The target is the NACHT-NTPase and P-loop NTPases N-terminal domain-containing protein from Penicillium.

Target sequence: MDPLAAIGVAGNIITFIDFSYKIFKGIDEVLTTATGMTQANENLSHLAKDFRSVTEDLVSDIIPRTENEKQLCHLATECRTLASRIIQVLESLKLGDDKSAWQGMKVKFQSKKKEKEVESLERQLKGYQSELLIHLQVMFRYLRATKSVGL

Starting binder sequence: MTEEEFQKKMIKFIGYNPSPEDIEAMKELYELFTDENLEKFLKHVKKGGKNFFELMKKAIEKEKKK

Here is the predicted structure of the unmutated complex.
């Protein structure tokens, strides 16, 4: 894998992580407050649409060559799996185009159970960010070593 | 890539004028890049936002401390 391509994969993972936190905030707004219920639903719907694009960027056609690159690509795959879980949460809150389901009514599903699921997802994301940091350290070490030898 | 070239690219692609601390933290990385490679890198920084930039700075710092 080209070192710049590895940086690209890492960047896509971070974009996914940052966007996932925005989604969690949007979910929390839908679950905990009814302030502008239609507005909160529209905001979350727009975020969910953009989220699909972010998850598509996690698909890499790059062939990893080093163990670090293989682990980085594996992390991207794990992020795609996590994305599926986030989408399932979004689908459980999305009430189709059913206007009444969101207006002035709580989601039938218990808010506390959803909050625990979101907390679990957030913990996984934080763990992935920590793993990514290690991979970036290894990439930087490799870049320095290659420049030293090649010069 | 020189410090001035890095600043120009950061402003152009990210819209962020890096602080003296940012420049020093990133020096070993941007010195490894040609113009084209730095542009590719900054496109990913723009996509990943400030969090990616901060994570890269942390990775470089941790590697330097070893």
């Amino acid at each position: 894998m080209d070192p710049l391509a590895a940086i690209g994969v890492a960047g896509n993972i971070i974009t996914f992580i940052d966007f996932s936190y925005k989604i969690f905030k949007g979910i929390d707004e839908v679950l905990t407050t009814a302030t502008g219920m239609t507005q909160a639903n529209e905001n979350l719907s727009h975020l969910a649409k953009d989220f699909r694009s972010v998850t598509e960027d996690l698909v890499s056609d790059i062939i990893p060559r080093t163990e670090n690159e293989k682990q980085l690509c594996h992390l991207a795959t794990e992020c795609r799996t996590l994305a599926s879980r986030i989408i399932q949460v979004l689908e459980s809150l999305k009430l189709g185009d059913d206007k009444s389901a969101w207006q002035g009514m709580k989601v039938k599903f218990q808010s506390k159970k959803k909050e625990k699921e979101v907390e679990s997802l957030e913990r996984q994301l934080k763990g992935y960010q920590s793993e990514l940091l290690i991979h970036l350290q290894v990439m930087f070490r490799y870049l320095r070593a290659t420049k030293s030898v090649g010069l | 890539m020189t410090e001035e070239e890095f600043q120009k690219k950061m402003i152009k692609f990210i819209g962020y004028n890096p602080s003296p601390e940012d420049i020093e933290a990133m020096k070993e990385l941007y010195e490894l890049f040609t113009d084209e490679n730095l542009e590719k890198f900054l496109k990913h920084v723009k996509k990943g936002g400030k969090n990616f930039f901060e994570l890269m700075k942390k990775a470089i710092e941790k590697e330097k401390k070893k």

All structures and effects on binding below are a prediction model's presumably reasonable guesses, not measurements.

## Trial 1

F33Y/L55E/M56F changed three binder residues. F33, in a loop, touched target L4. On helix 4, L55 lay against target I14, L132, L133 and L136, while M56 grazed L136. The variant was predicted to bind far worse, with no reliable pose. Burying a charge among nonpolar side chains is costly, making L55E a plausible cause.

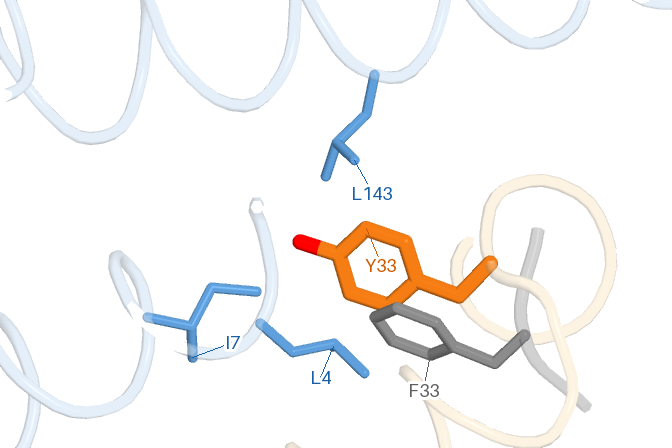
F33Y on the earlier pose near target L4, I7 and L143, with the old side chain gray, the new orange and target residues blue. In every panel, a dashed line is a polar contact in that particular model; a bond that most other predictions lack is treated as absent in the text.

## Trial 2

K47E/L55V altered the same leucine and a helix 3 lysine that hydrogen-bonded to target N12 and formed a salt bridge with target D57. Predicted affinity decreased sharply, and the binder's placement became uncertain. Glutamate could repel D57, and the shorter valine might underfill the leucine's site.

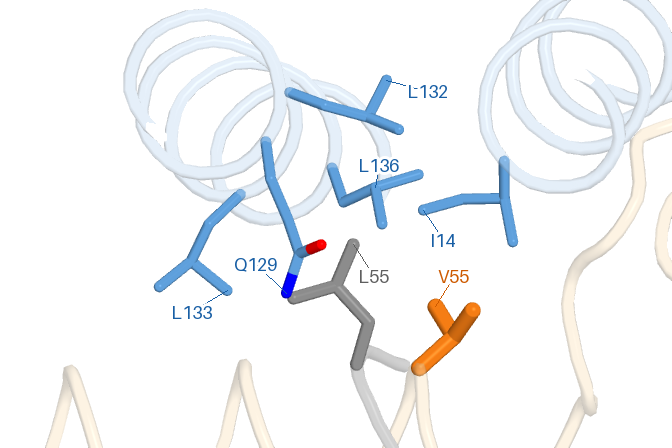
L55V on the earlier pose near target I14, L132 and L136.

## Trial 3

F33Y/L55Y/A59I enlarged F33, L55 and A59, the last resting against target L136 and Q137. This was computed to be strongly unfavorable and gave no dependable complex. The extra bulk may have crowded helix 4 off the target.

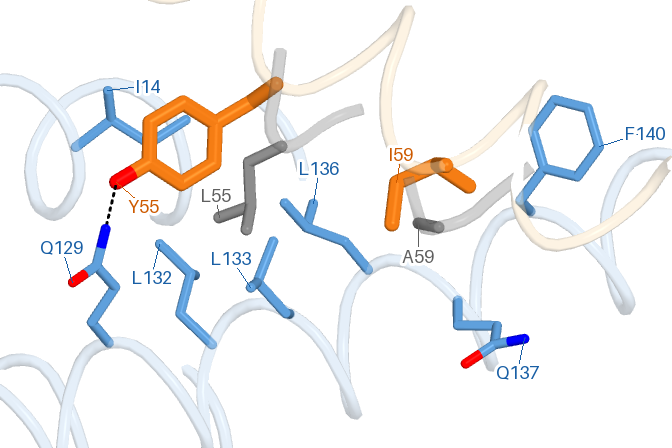
L55Y and A59I with target I14, L133, L136 and Q137.

## Trial 4

A59S/I60V changed that alanine and its neighbor, which contacted target F140. Though chemically modest, the pair was predicted to be very harmful, leaving the pose unresolved. Serine and valine both favor helices less than the residues they replaced, and valine offers less nonpolar surface.

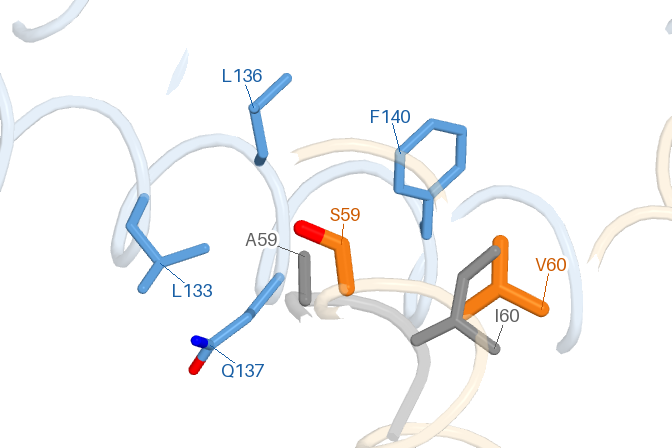
A59S and I60V with target L136, Q137 and F140.

## Trial 5

In F41Y/K58E, the helix 3 phenylalanine had brushed target I7, and the helix 4 lysine had leaned on target L133. Predicted affinity fell steeply, and no trustworthy pose emerged. Those few contacts do not explain so large a loss.

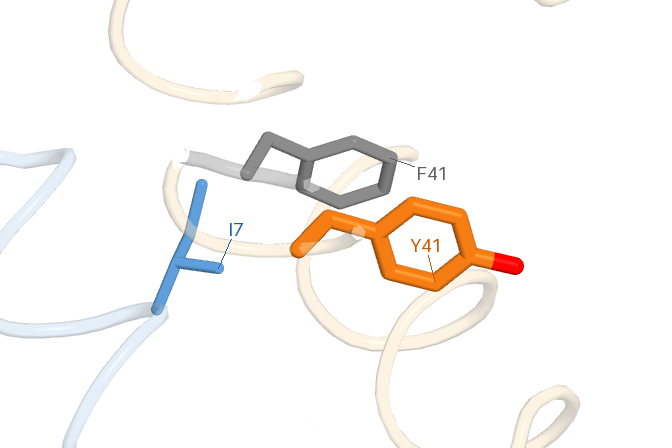
F41Y on the earlier pose beside target I7.

## Trial 6

K47L/K62A replaced the lysine reaching target N12 and D57 and another lying along target L133 and Q137. The design was predicted to bind much worse and could not be placed reliably. Leucine cannot make lysine's polar bonds, and alanine lacks its reach, so either could have mattered.

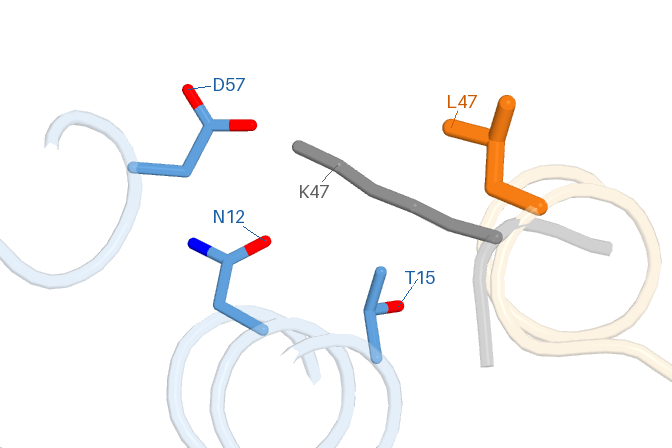
K47L with target N12, T15 and D57.

## Trial 7

L29A/K47L/L55I shortened a helix 2 leucine touching target F140, removed K47's charge again and reshaped L55. The combination was computed to be highly unfavorable, with no settled binding mode. Isoleucine branches closer to the backbone than leucine and may fit differently, but the other substitutions were equally suspect.

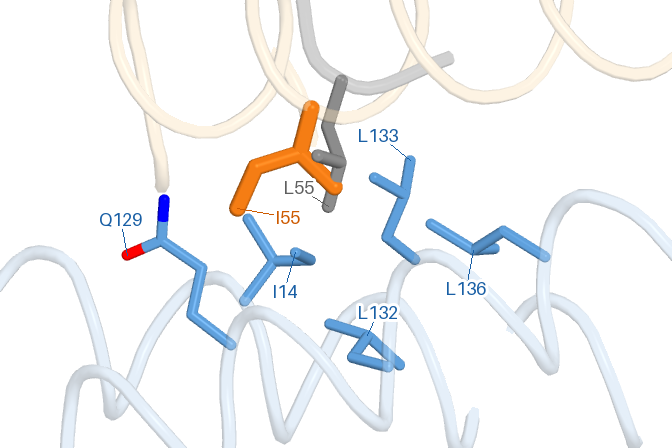
L55I with target I14, L132, L133 and L136.

## Trial 8

E31D/I60L/K64L involved E31 on helix 2, which skimmed target K147, I60 against target F140, and K64 on helix 4, which had no stable partner. Predicted affinity increased, and this became the best design so far.

D31 made a hydrogen bond involving backbone with K147, L60 kept the F140 contact, and L64 packed against target R144, although binder F52 lost target A10. Leucine can cover the nonpolar stem of arginine without lysine's charge repulsion. That may have helped, but no substitution was tested alone.

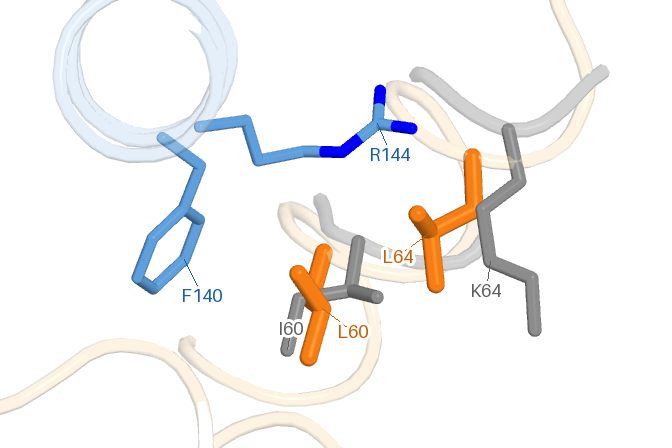
I60L and K64L with target F140 and R144.

## Trial 9

With those three substitutions carried forward, F52L/A59L changed two helix 4 residues. F52 covered target I7, G11 and I14, and A59 now met target L136 and F140. The pair was predicted to be severely harmful and yielded no credible pose. Glycine leaves room for a flat ring that leucine may fill poorly, while position 59 may have had no space for leucine.

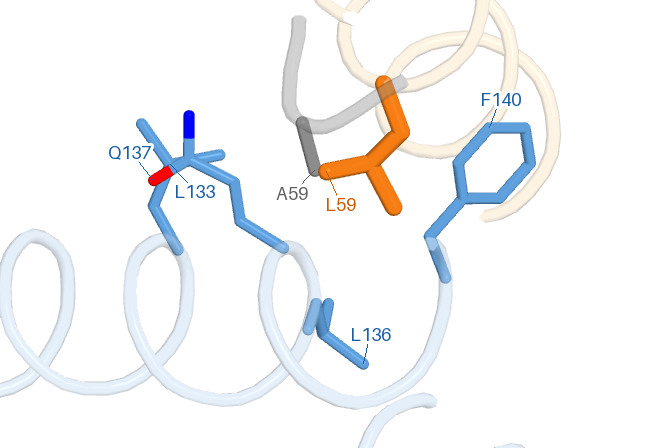
A59L with target L136, Q137 and F140.

## Trial 10

L55R/A59S made two nonpolar residues polar, both of which had touched target L136. Predicted affinity dropped greatly, and the docking was uncertain. Arginine's charge, like glutamate's earlier, probably suited the hydrophobic site around position 55 badly, though serine may have contributed.

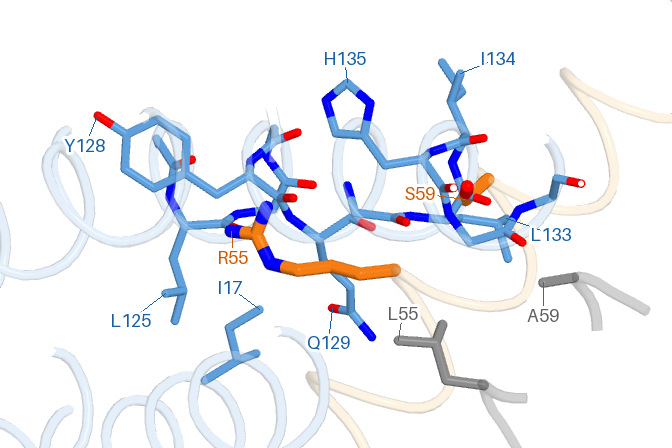
L55R and A59S on the earlier pose near target L132, L133 and L136.

## Trial 11

G48F/A59G added a ring on helix 3, where glycine had no steady contact, and removed the methyl group facing target L136 and F140. Together they were predicted to be harmless but no improvement, so they were not kept.

F48 lay over target G8, G11 and N12, while G59 only grazed its surroundings. Binder M56 gained target I7, but binder L32 lost target F140 and L143, and binder F33 lost I7. Gains and losses may have canceled.

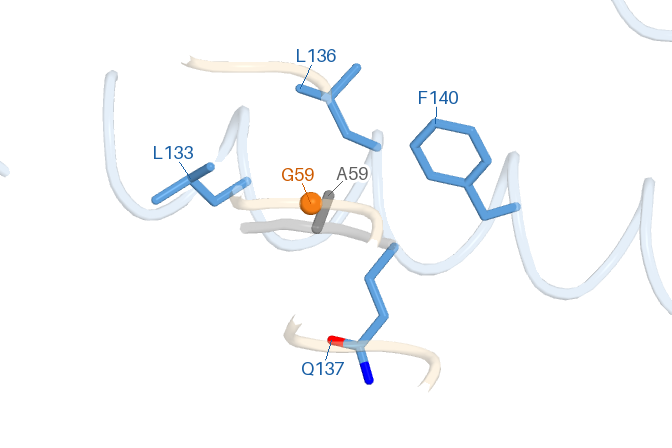
A59G with target L133, L136, Q137 and F140.

## Trial 12

H44L/L60I replaced a helix 3 histidine sitting on target I7 and G8 and restored the original isoleucine beside target F140. The variant was predicted to bind better and became the best design so far.

Both positions kept their partners. Binder F41 shifted from target I7 to L4 and binder M56 gained I7, while binder F52 lost target I14 and binder L55 lost target L133. Leucine plausibly suited this nonpolar patch better than histidine, though the reversion could share the credit.

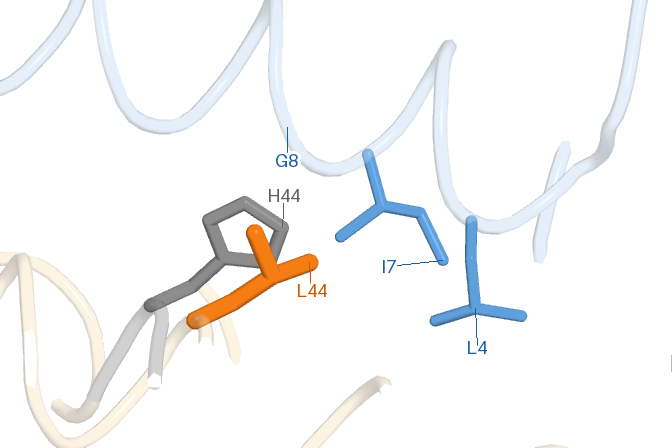
H44L with target L4, I7 and G8.

## Trial 13

Building on that design, F52L/A59R/E63L changed the ring over target I7 and G11, the alanine, and a helix 4 glutamate. E63 touched target F140 and formed salt bridges with target R141 and R144. The set was computed to be very unfavorable, lacking a convincing pose. It likely sacrificed both packing and charge pairing.

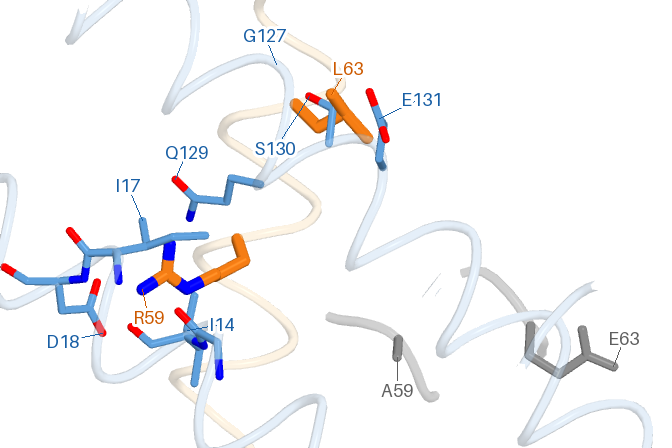
A59R and E63L on the earlier pose, with target I14, D18 and Q129 drawn.

## Trial 14

F52Y/A59E/I60V added a hydroxyl to F52 and altered two neighbors of target F140. Much weaker binding was predicted, with no clear placement. A hydroxyl and a carboxylate may both have been stranded against nonpolar surface.

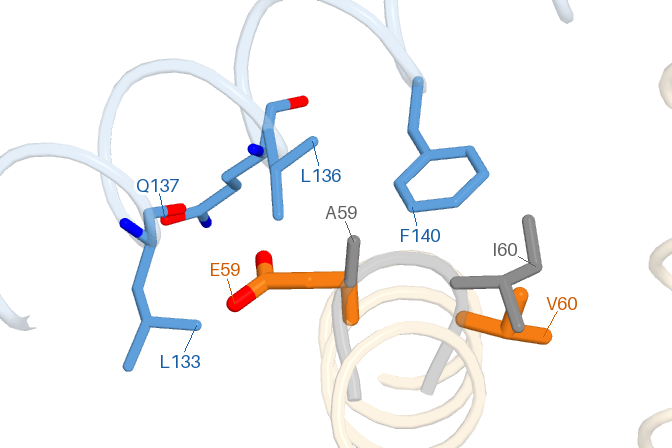
A59E and I60V with target L136, Q137 and F140.

## Trial 15

F33Y/K62E/L64K changed F33, which by now contacted target L4, I7 and L143 and had a backbone hydrogen bond with target K147. K62 touched target L133 and Q137, and L64 touched target R144. Predicted affinity decreased greatly, and the pose was unreliable. Restoring a positive charge beside R144 may have hurt, but F33Y had also appeared in two earlier large losses.

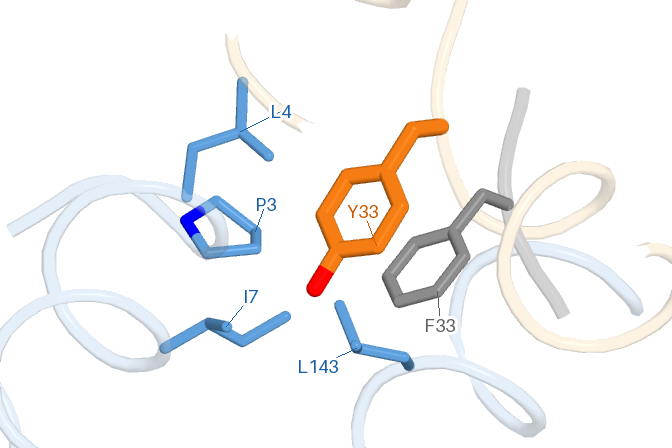
F33Y with target L4, I7 and L143.

## Trial 16

L32Y/E63G replaced the salt-bridging glutamate and a helix 2 leucine nestled against target F140, L143 and R144. The pair was predicted to be very harmful.

Y32 kept L143 and R144 and made a backbone hydrogen bond with target L151, while G63 had only a backbone hydrogen bond with target R141. Binder F33 lost target L4, I7 and L143, although binder F41 and F52 gained contacts. The missing salt bridges and disturbed loop probably outweighed those gains.

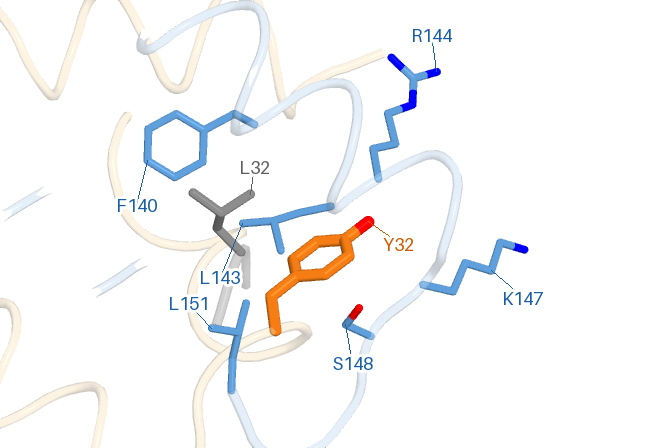
L32Y with target F140, L143, R144 and L151.

## Trial 17

Y30F/L55I/A59R changed a helix 2 tyrosine that just reached target K147, along with L55 and A59 beside target L136. The variant was predicted to bind far worse, without a dependable pose. Arginine may have been too large for position 59, though L55I also remained suspect.

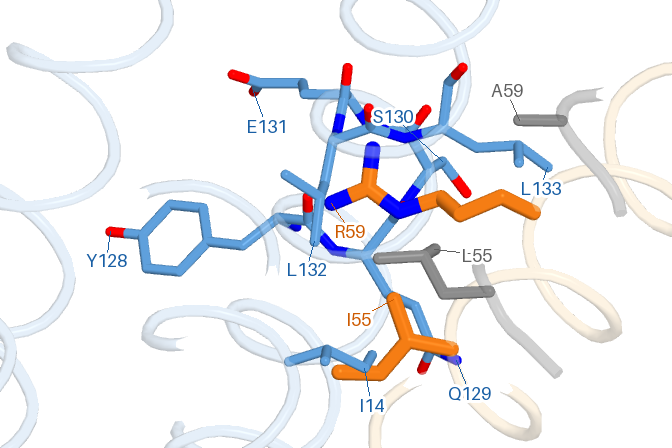
A59R and L55I on the earlier pose near target I14, L132 and L133.

## Trial 18

L32Y/E63V again replaced the leucine and glutamate flanking target F140 and R144. This was computed to be strongly unfavorable, and no reliable complex formed. Valine cannot pair with arginine, but because tyrosine accompanied it, as in trial 16, their effects could not be separated.

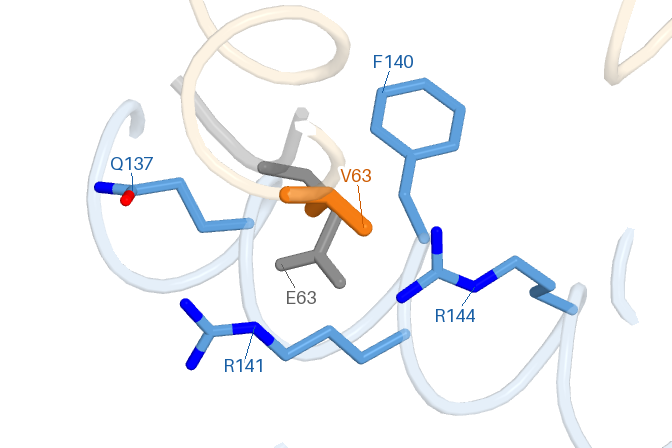
E63V with target F140, R141 and R144.

## What the predictions favor

The best design overall came from trial 12. It carried E31D/H44L/K64L and was predicted to bind far better than the start, with a confidently modelled interface.

Final binder sequence: MTEEEFQKKMIKFIGYNPSPEDIEAMKELYDLFTDENLEKFLKLVKKGGKNFFELMKKAIEKELKK

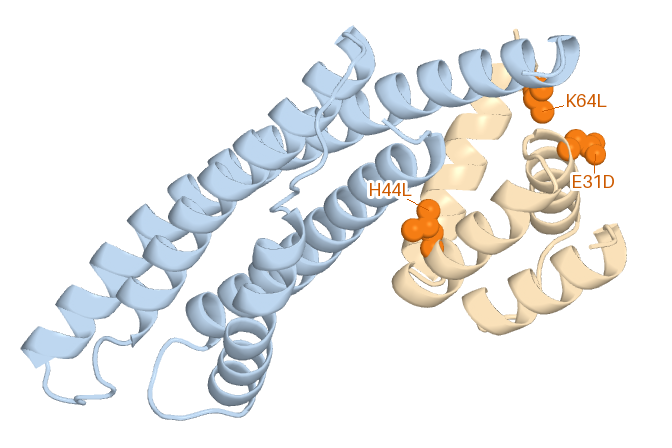
The final complex, with the target pale blue, the binder pale orange and side chains differing from the start as orange spheres.

The predictions favor nonpolar cover for the target's hydrophobic helical face. Binder F33, L44 and F52 covered target L4, I7, G8 and G11. Binder L55 met target I14, L132 and L136, and binder L29, L32, M56 and I60 surrounded target F140. Position 59 appears to need a small side chain: alanine, or perhaps glycine with compensation elsewhere.

Around this core, they favor lysine at binder position 47 for target N12, asparagine at 51 for target D18, and lysine at 58 and 62 along target L133. Near the target's basic residues, they favor aspartate at 31 for K147, glutamate at 63 for R141 and R144, and leucine at 64 against R144.

They argue against charge or reshaping at 55, bulk or polarity at 59, tyrosine at 32 or 33, and replacing F52, K47 or E63. Every trial combined substitutions, so these preferences for individual positions remain inferences.